# Nanobody substitutions against an Enterococcus DUF960 domain-containing protein

The target is a DUF960 domain-containing protein from Enterococcus.

Target sequence: MFDNSQKRYVTRGVNTQISHQIQLACWRLIDRENQLDNELDYLQIFEFEVLTPRHLAIIHRQEEPERINRIIIELIECTILDTEKLWVIDDGSTQTMLLPEEY

Starting nanobody, numbered sequentially along the chain: DVQLQESGGGSVQAGGSLTLSCTASGLGASKPNMGWYRQAPGKERELIATIFINGNIKYKDSVQGRFIITRDNTGDNTKSTVTLQMNRLKPEDTAVYYCNTRNLRLGLSTWGQGTRVTVSS

Modelled complex:
Amino acid sequence: MFDNSQKRYVTRGVNTQISHQIQLACWRLIDRENQLDNELDYLQIFEFEVLTPRHLAIIHRQEEPERINRIIIELIECTILDTEKLWVIDDGSTQTMLLPEEY
Amino acid sequence: DVQLQESGGGSVQAGGSLTLSCTASGLGASKPNMGWYRQAPGKERELIATIFINGNIKYKDSVQGRFIITRDNTGDNTKSTVTLQMNRLKPEDTAVYYCNTRNLRLGLSTWGQGTRVTVSS
Repeated sequence: MFDNSQKRYVTRGVNTQISHQIQLACWRLIDRENQLDNELDYLQIFEFEVLTPRHLAIIHRQEEPERINRIIIELIECTILDTEKLWVIDDGSTQTMLLPEEY
Repeated sequence: DVQLQESGGGSVQAGGSLTLSCTASGLGASKPNMGWYRQAPGKERELIATIFINGNIKYKDSVQGRFIITRDNTGDNTKSTVTLQMNRLKPEDTAVYYCNTRNLRLGLSTWGQGTRVTVSS
């Protein structure tokens, strides 16, 4: 799952509600798992928890194999985050970052 | 709600073939992603073949060209049957094989009970 040959897409809803810094952090978390040769589920789940005005916890999880990782990033000025959840789906040909309600 | 019935496991000599079958019932109106996983002793469960909702198929590299997943699309949207034709079996293919489907709206996985495949050298 998540082959380097596949194209990556982001929905308009994601671009409107989630700043590029946070989107990139989520893509980097997927890419790190690939670099470690860890098994990736076709559904990657991201959950967001604002810890302070400048710090965001990102919980990166998948169902199979079950895996949960948590990181904290420092937010740049004027960061937008209007949702608590984000999905990335590999559908066999493309990788799409989307809001769960857009599925 | 969703129920999975697996069959077709057993013992075979290296170079042989087996066909696994999985019928999912209680699916609602849409064709789900369906997959075959396997778990060898002392290892994590691994995805080996997937049929996606859009009809695309993906295989793990270690089974590519030897295993063939197919879906039977006869008429009834509340059931789906997938088969895994396993050819040129190797001792390293020895594992318990699991069928899986997932309701992405709920993020829940449904698993079969597993069927054992043993490949003797």

All structures and binding effects described here are computed predictions, and none has been measured.

## Variant 1: Asn33Phe/Gly107Arg

The binder's Asn33, in CDR1, rests against the target's Tyr42, while Gly107, in CDR3, only grazes the target's Glu63. Replacing them with phenylalanine and arginine is predicted to boost binding, and this becomes the best design so far.

Phe33 keeps the contact with Tyr42, and the binder's Asn56 gains a hydrogen bond to the backbone of the target's Asp91. However, Arg107 lies near the target's like-charged Arg61 and Lys85, and other contacts disappear, including the hydrogen bond from the binder's Ser109 to Glu63. These changes do not clearly explain the gain, and neither substitution can be credited alone.

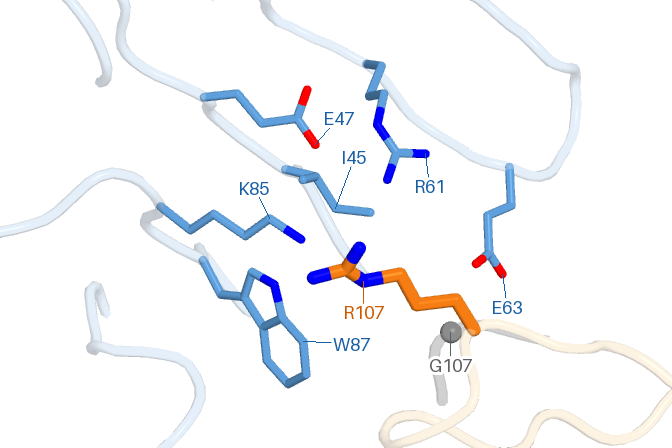
Gly107Arg near the target's Arg61, Glu63 and Lys85, with the old residue in gray, the new side chain in orange and target residues in blue. In every panel, a dashed line is a polar contact in that particular model; the discussion ignores those that don't recur across predictions.

## Variant 2: Phe52His/Arg107Glu

Phe52, in the binder's CDR2, lies against the target's Met1, Asp91 and Gly92. It becomes histidine, while Arg107, beside the target's Arg61 and Lys85, becomes glutamate. The pair is predicted to diminish binding sharply.

No reliable bound arrangement emerges. Glutamate might seem a better neighbor for positive residues, but any such benefit fails to show. The smaller, more polar histidine may be a poor replacement for the phenyl ring, though the two effects cannot be separated.

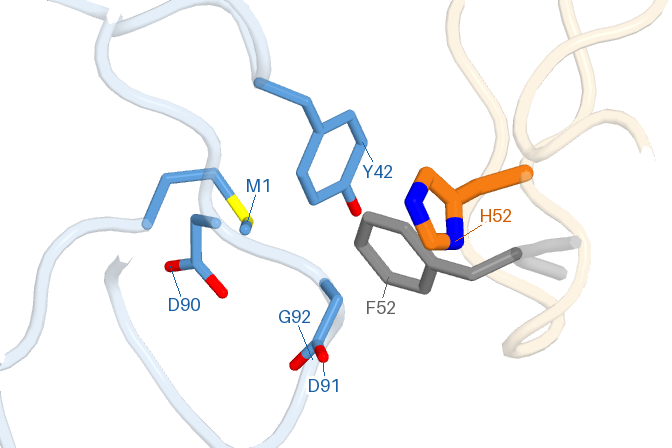
Phe52His with the target's Met1, Tyr42, Asp91 and Gly92.

## Variant 3: Phe52Tyr

This substitution adds a hydroxyl to the binder ring that meets the target's Met1, Asp91 and Gly92. It is predicted to diminish binding greatly.

The nanobody's position on the target becomes uncertain. Since only the hydroxyl is new, the site probably lacks either room for it or a hydrogen-bonding partner to compensate for burying it.

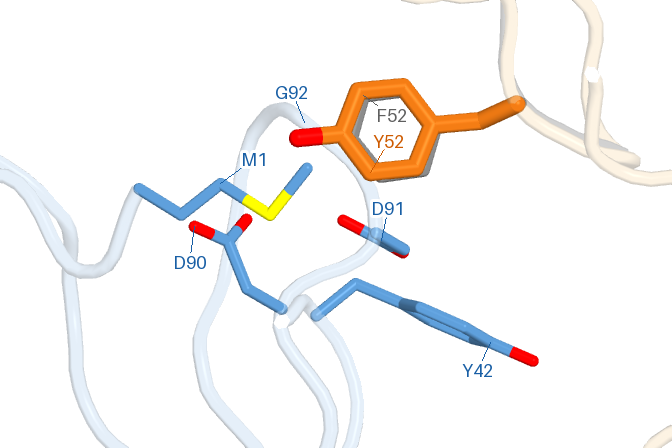
Phe52Tyr beside the target's Met1, Asp90, Asp91 and Gly92.

## Variant 4: Arg102Phe/Leu108Gln

Both positions belong to the binder's CDR3. Arg102 forms salt bridges with the target's Asp41 and Glu63 and leans on Tyr42 and Glu64, whereas Leu108 has no consistent contact. With phenylalanine and glutamine in their places, predicted binding is much diminished.

The complex cannot be modelled with confidence. Phenylalanine has no charge to offer this acidic patch, making Arg102Phe the likelier cause, although Leu108Gln may contribute.

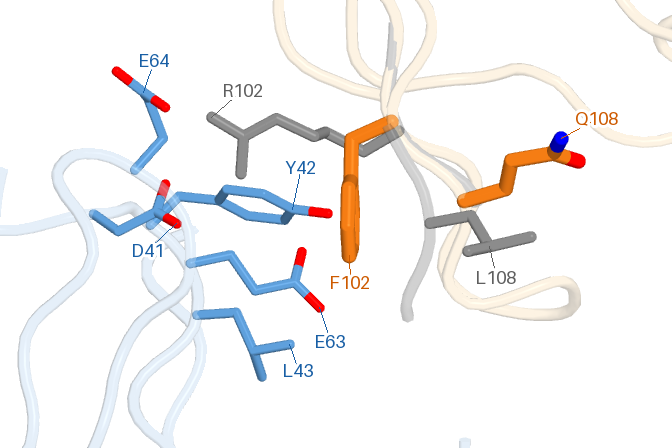
Arg102Phe/Leu108Gln laid onto the earlier design's pose, with the target's Asp41, Tyr42, Glu63 and Glu64.

## Variant 5: Phe52Ile

Here the binder's aromatic contact with the target's Met1, Asp91 and Gly92 is exchanged for a branched aliphatic side chain. The change is predicted to diminish binding severely.

Again there is no dependable placement. Isoleucine is hydrophobic, so that property alone appears insufficient. Taken with the tyrosine result, this suggests a site that needs a flat, nonpolar ring, able to lie close to a glycine backbone.

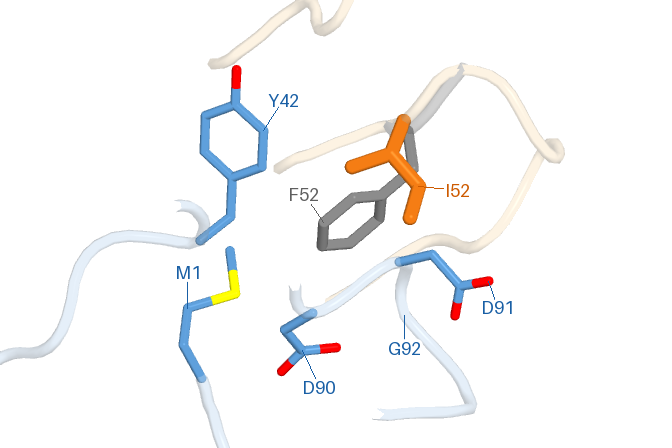
Phe52Ile laid onto the earlier design's pose, near the target's Met1, Asp91 and Gly92.

## Variant 6: Leu104Tyr

Leu104, in the binder's CDR3, sits against the target's Tyr42, Leu43 and Tyr103. Tyrosine here is predicted to boost binding, and the variant becomes the best design so far.

The new ring keeps Leu43 and trades the target's tyrosines for Ile45 and Trp87. Next door, the binder's Arg105 gains a hydrogen bond to the backbone of the target's Pro100. Leu43, Ile45 and Trp87 form a hydrophobic surface on the target's strands, which a larger aromatic side chain probably covers better than leucine can.

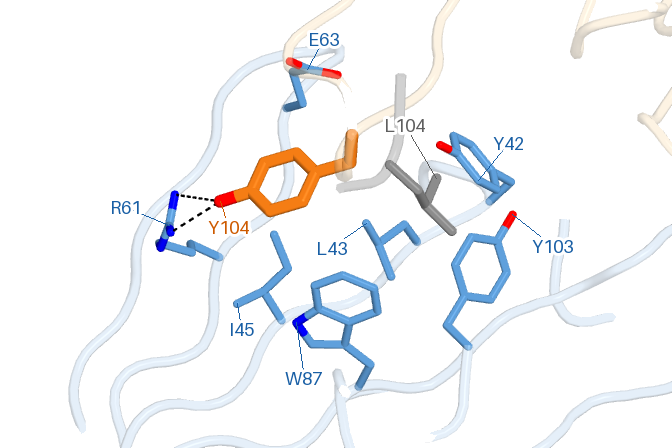
Leu104Tyr among the target's Tyr42, Leu43, Ile45, Trp87 and Tyr103.

## Variant 7: Phe33Asn/Lys58Arg

The binder's Phe33, now touching the target's Met1 and Tyr42, returns to asparagine. Arginine replaces Lys58 in CDR2, which forms salt bridges with the target's Asp3 and Asp90, hydrogen-bonds to Gln6 and contacts Gly92. Together they are predicted to diminish binding markedly.

Asn33 keeps only Tyr42. Arg58 retains Asp90, Gln6 and Gly92, adding contact with Met1 and a hydrogen bond to the Gly92 backbone, but it loses Asp3. The binder's Tyr104 also slips off the target's Ile45. Either substitution could be responsible on this evidence.

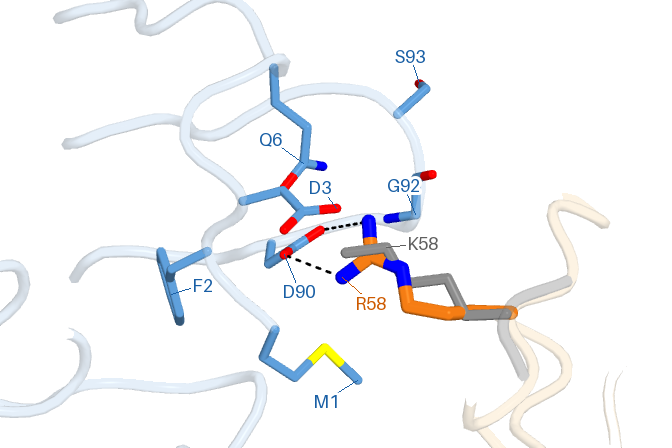
Lys58Arg with the target's Met1, Asp3, Gln6, Asp90 and Gly92.

## Variant 8: Pro32Thr/Phe33Asn

Pro32, in the binder's CDR1, makes no lasting contact and becomes threonine. Its neighbor Phe33, against the target's Met1 and Tyr42, again becomes asparagine. This combination is predicted to boost binding and is carried forward as the best design so far.

Thr32 has no steady partner either, and Asn33 merely brushes Tyr42. The gains appear in CDR3, where Arg102 contacts the target's Glu64 and the backbone of Tyr104 hydrogen-bonds to the target's Tyr42. Removing a proline and a bulky ring may let the loops settle differently, though neither change is isolated. Phe33 is evidently dispensable here, which casts suspicion on Lys58Arg in variant 7.

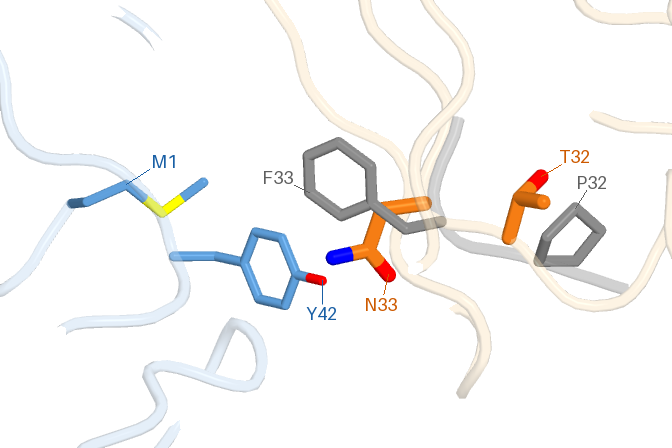
Pro32Thr/Phe33Asn near the target's Met1 and Tyr42.

## Variant 9: Gly28Asp/Lys58Arg

Gly28, in the binder's CDR1, has no regular target partner, while Lys58 engages the target's Asp3, Gln6, Asp90 and Gly92. Introducing aspartate and arginine is predicted to diminish binding substantially.

Asp28 finds no partner, and Arg58 holds only Asp90. The binder's Arg107 gains a salt bridge with the target's Glu63, but the CDR3 contacts acquired in variant 8 vanish. The depleted network at position 58 is a plausible cause, although a cost from Gly28Asp is not excluded.

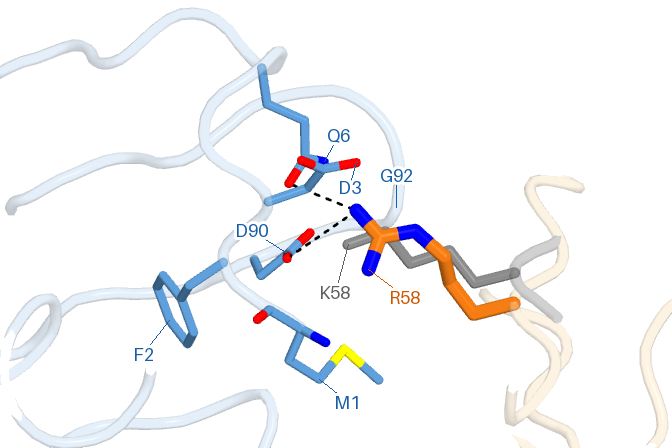
Lys58Arg beside the target's Asp3, Gln6, Asp90 and Gly92.

## Variant 10: Lys58Arg/Asn103Asp

Arginine again replaces the binder lysine that links the target's Asp3 and Asp90. In the binder's CDR3, Asn103, which lightly touches the target's Tyr42, becomes aspartate. Predicted binding is strongly diminished.

Arg58 reaches Met1, Asp90 and the Gly92 backbone but misses Asp3 and Gln6. Asp103 has no stable contact, and the binder's Tyr104 loses its backbone hydrogen bond to Tyr42. Both loops are disturbed, so either substitution may be costly.

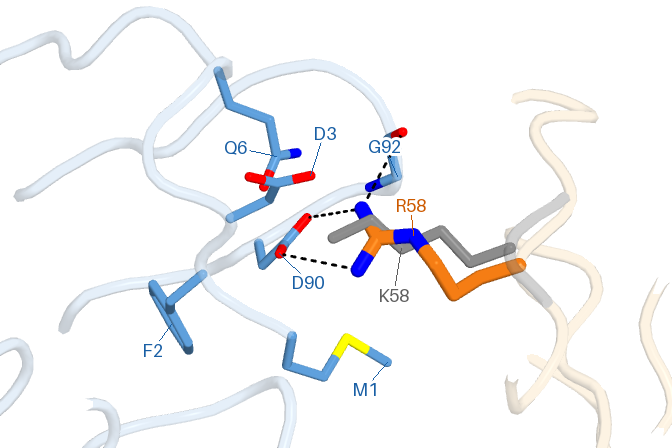
Lys58Arg with the target's Met1, Asp3, Asp90 and Gly92.

## Variant 11: Asn103Asp

The binder's Asn103, with its marginal contact to the target's Tyr42, now changes alone. This is predicted to diminish binding by a wide margin.

Asp103 still skims Tyr42, but its neighbors shift. Arg102 loses the target's Glu64, and Tyr104 loses Ile45 and the hydrogen bond to Tyr42 while picking up the target's Tyr103. A negative charge beside Arg102 probably suits this acidic region poorly and unsettles the loop. A residue can therefore matter even when it hardly meets the target.

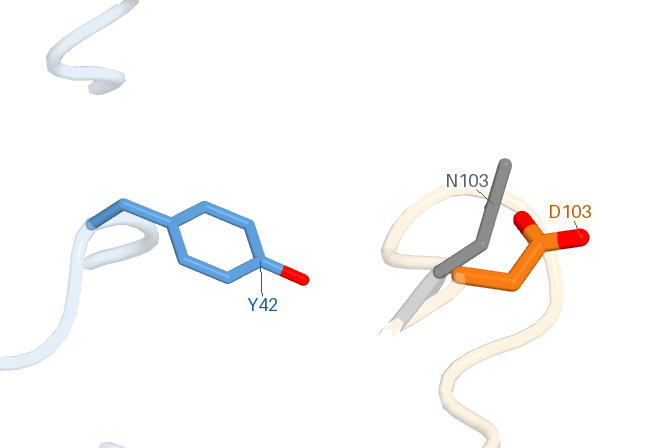
Asn103Asp next to the target's Tyr42.

## Variant 12: Asn54Asp/Arg102Tyr

Asn54, in the binder's CDR2, hydrogen-bonds to the backbone of the target's Asp91, and Arg102 pairs with the target's Asp41 and Glu63. Changing them to aspartate and tyrosine is predicted to diminish binding drastically.

The prediction settles on no trustworthy complex. Aspartate lacks asparagine's side-chain hydrogen-bond donor and brings negative charge toward Asp91, while tyrosine cannot form salt bridges. Either change could account for the result.

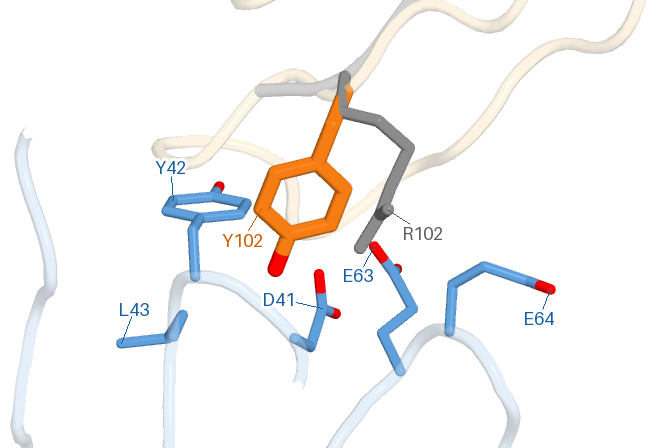
Arg102Tyr laid onto the earlier design's pose, among the target's Asp41, Tyr42, Glu63 and Glu64.

## Variant 13: Phe52His/Ser109Asn

Histidine replaces the binder's Phe52 against the target's Met1, Asp91 and Gly92, and asparagine replaces Ser109, a CDR3 residue just within reach of the target's Glu63. The variant is predicted to diminish binding heavily.

Its binding mode is unresolved. Histidine is never tested alone, but every replacement of Phe52 has this effect, so losing the phenyl ring is the more likely explanation.

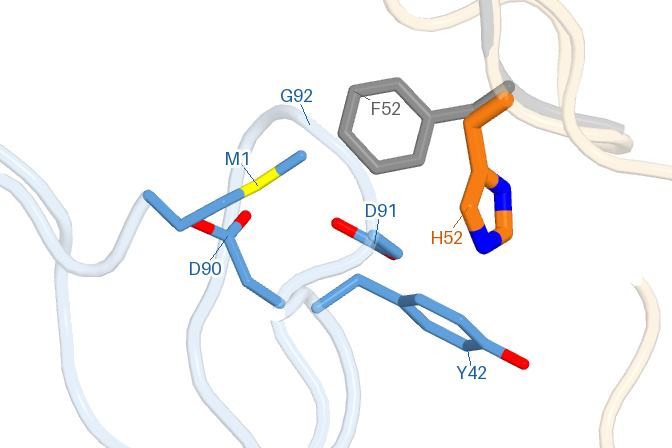
Phe52His laid onto the earlier design's pose, beside the target's Met1, Asp91 and Gly92.

## Variant 14: Lys58Arg

This variant isolates the exchange at the binder's Lys58, which contacts the target's Asp3, Gln6, Asp90 and Gly92. Arginine alone is predicted to diminish binding greatly.

Arg58 keeps Gln6 and Asp90, touches Met1 and hydrogen-bonds to the Gly92 backbone. As in every variant containing it, the salt bridge to Asp3 is missing. Lysine's compact ammonium group probably fits between the aspartates in a way that the broad guanidinium group cannot. Conserving charge does not necessarily conserve geometry.

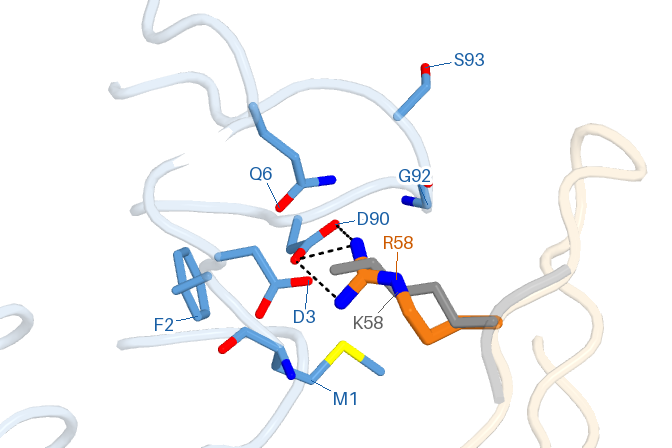
Lys58Arg among the target's Met1, Asp3, Gln6, Asp90 and Gly92.

## Variant 15: Asn56Asp/Arg102Ser

Asn56, in the binder's CDR2, contacts the target's Gly92 and hydrogen-bonds to Ser93 and the Asp91 backbone. It becomes aspartate, while Arg102, the partner of the target's Asp41 and Glu63, becomes serine. Predicted binding is steeply diminished.

No convincing docked structure results. Both changes make the binder more negative opposite acidic target loops, which may explain the loss. Every replacement of Arg102 fares this way, though always alongside another substitution.

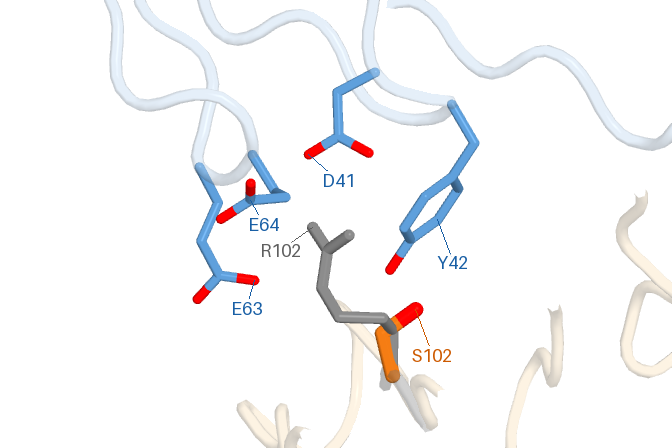
Arg102Ser laid onto the earlier design's pose, with the target's Asp41, Tyr42, Glu63 and Glu64.

## Variant 16: Tyr104Arg

The binder's Tyr104 covers the target's Leu43, Ile45 and Trp87, and its backbone hydrogen-bonds to Tyr42. Arginine in its place is predicted to diminish binding considerably.

The nanobody no longer has a well-defined position. A flexible, charged side chain probably covers this hydrophobic surface poorly, consistent with leucine being workable and tyrosine preferred.

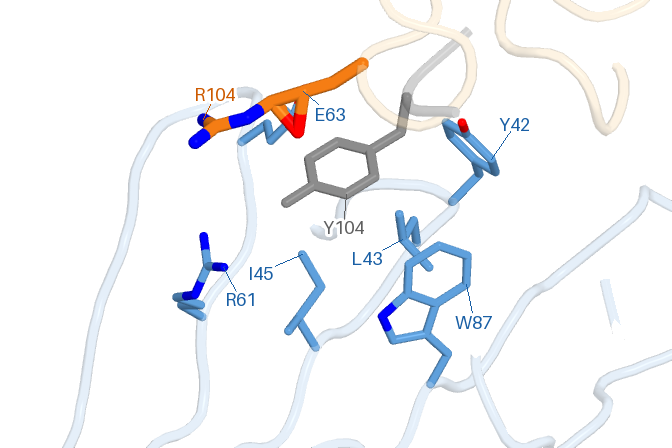
Tyr104Arg near the target's Tyr42, Leu43, Ile45 and Trp87.

## The best design overall

Variant 8 is the best design. It differs from the start by Pro32Thr/Leu104Tyr/Gly107Arg, since position 33 has returned to asparagine. It is predicted to bind far better than the starting nanobody, and its interface is modelled with confidence.

Final sequence: DVQLQESGGGSVQAGGSLTLSCTASGLGASKTNMGWYRQAPGKERELIATIFINGNIKYKDSVQGRFIITRDNTGDNTKSTVTLQMNRLKPEDTAVYYCNTRNYRLRLSTWGQGTRVTVSS

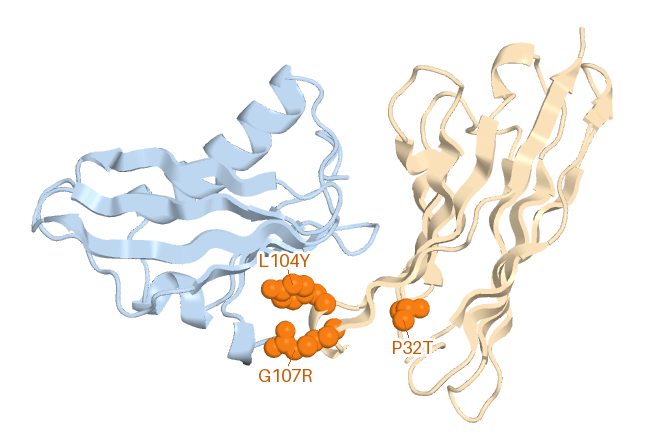
The final complex, with the target in pale blue, the binder in pale orange and side chains that differ from the start as orange spheres.

## What this target wants from a binder

In CDR2, the predictions favor phenylalanine at position 52, against the target's Met1 and Gly92, and lysine at 58, linking the target's Asp3 and Asp90. The neutral amides of Asn54 and Asn56 appear well suited to the target's Asp91 backbone, although neither is changed alone.

In CDR3, they favor tyrosine at 104, over the target's Leu43, Ile45 and Trp87, and neutral asparagine at 103. They also point to arginine at 102 for the target's Asp41 and Glu63. The binder's Arg105 adds contact with the target's Tyr103, and the framework residues Tyr37, Arg45 and Trp111 gather around the target's Glu64, but these positions are untested. Thr32 and Arg107 arrive in paired changes, so their individual value is uncertain.

The predictions disfavor tyrosine, isoleucine and probably histidine at binder position 52, arginine at 58 or 104, and aspartate at 103. Removing positive charge or adding negative charge opposite the target's acidic loops also looks costly. Even conservative exchanges call for caution, because the modelled interface appears to depend on side-chain shape as well as charge and hydrophobicity.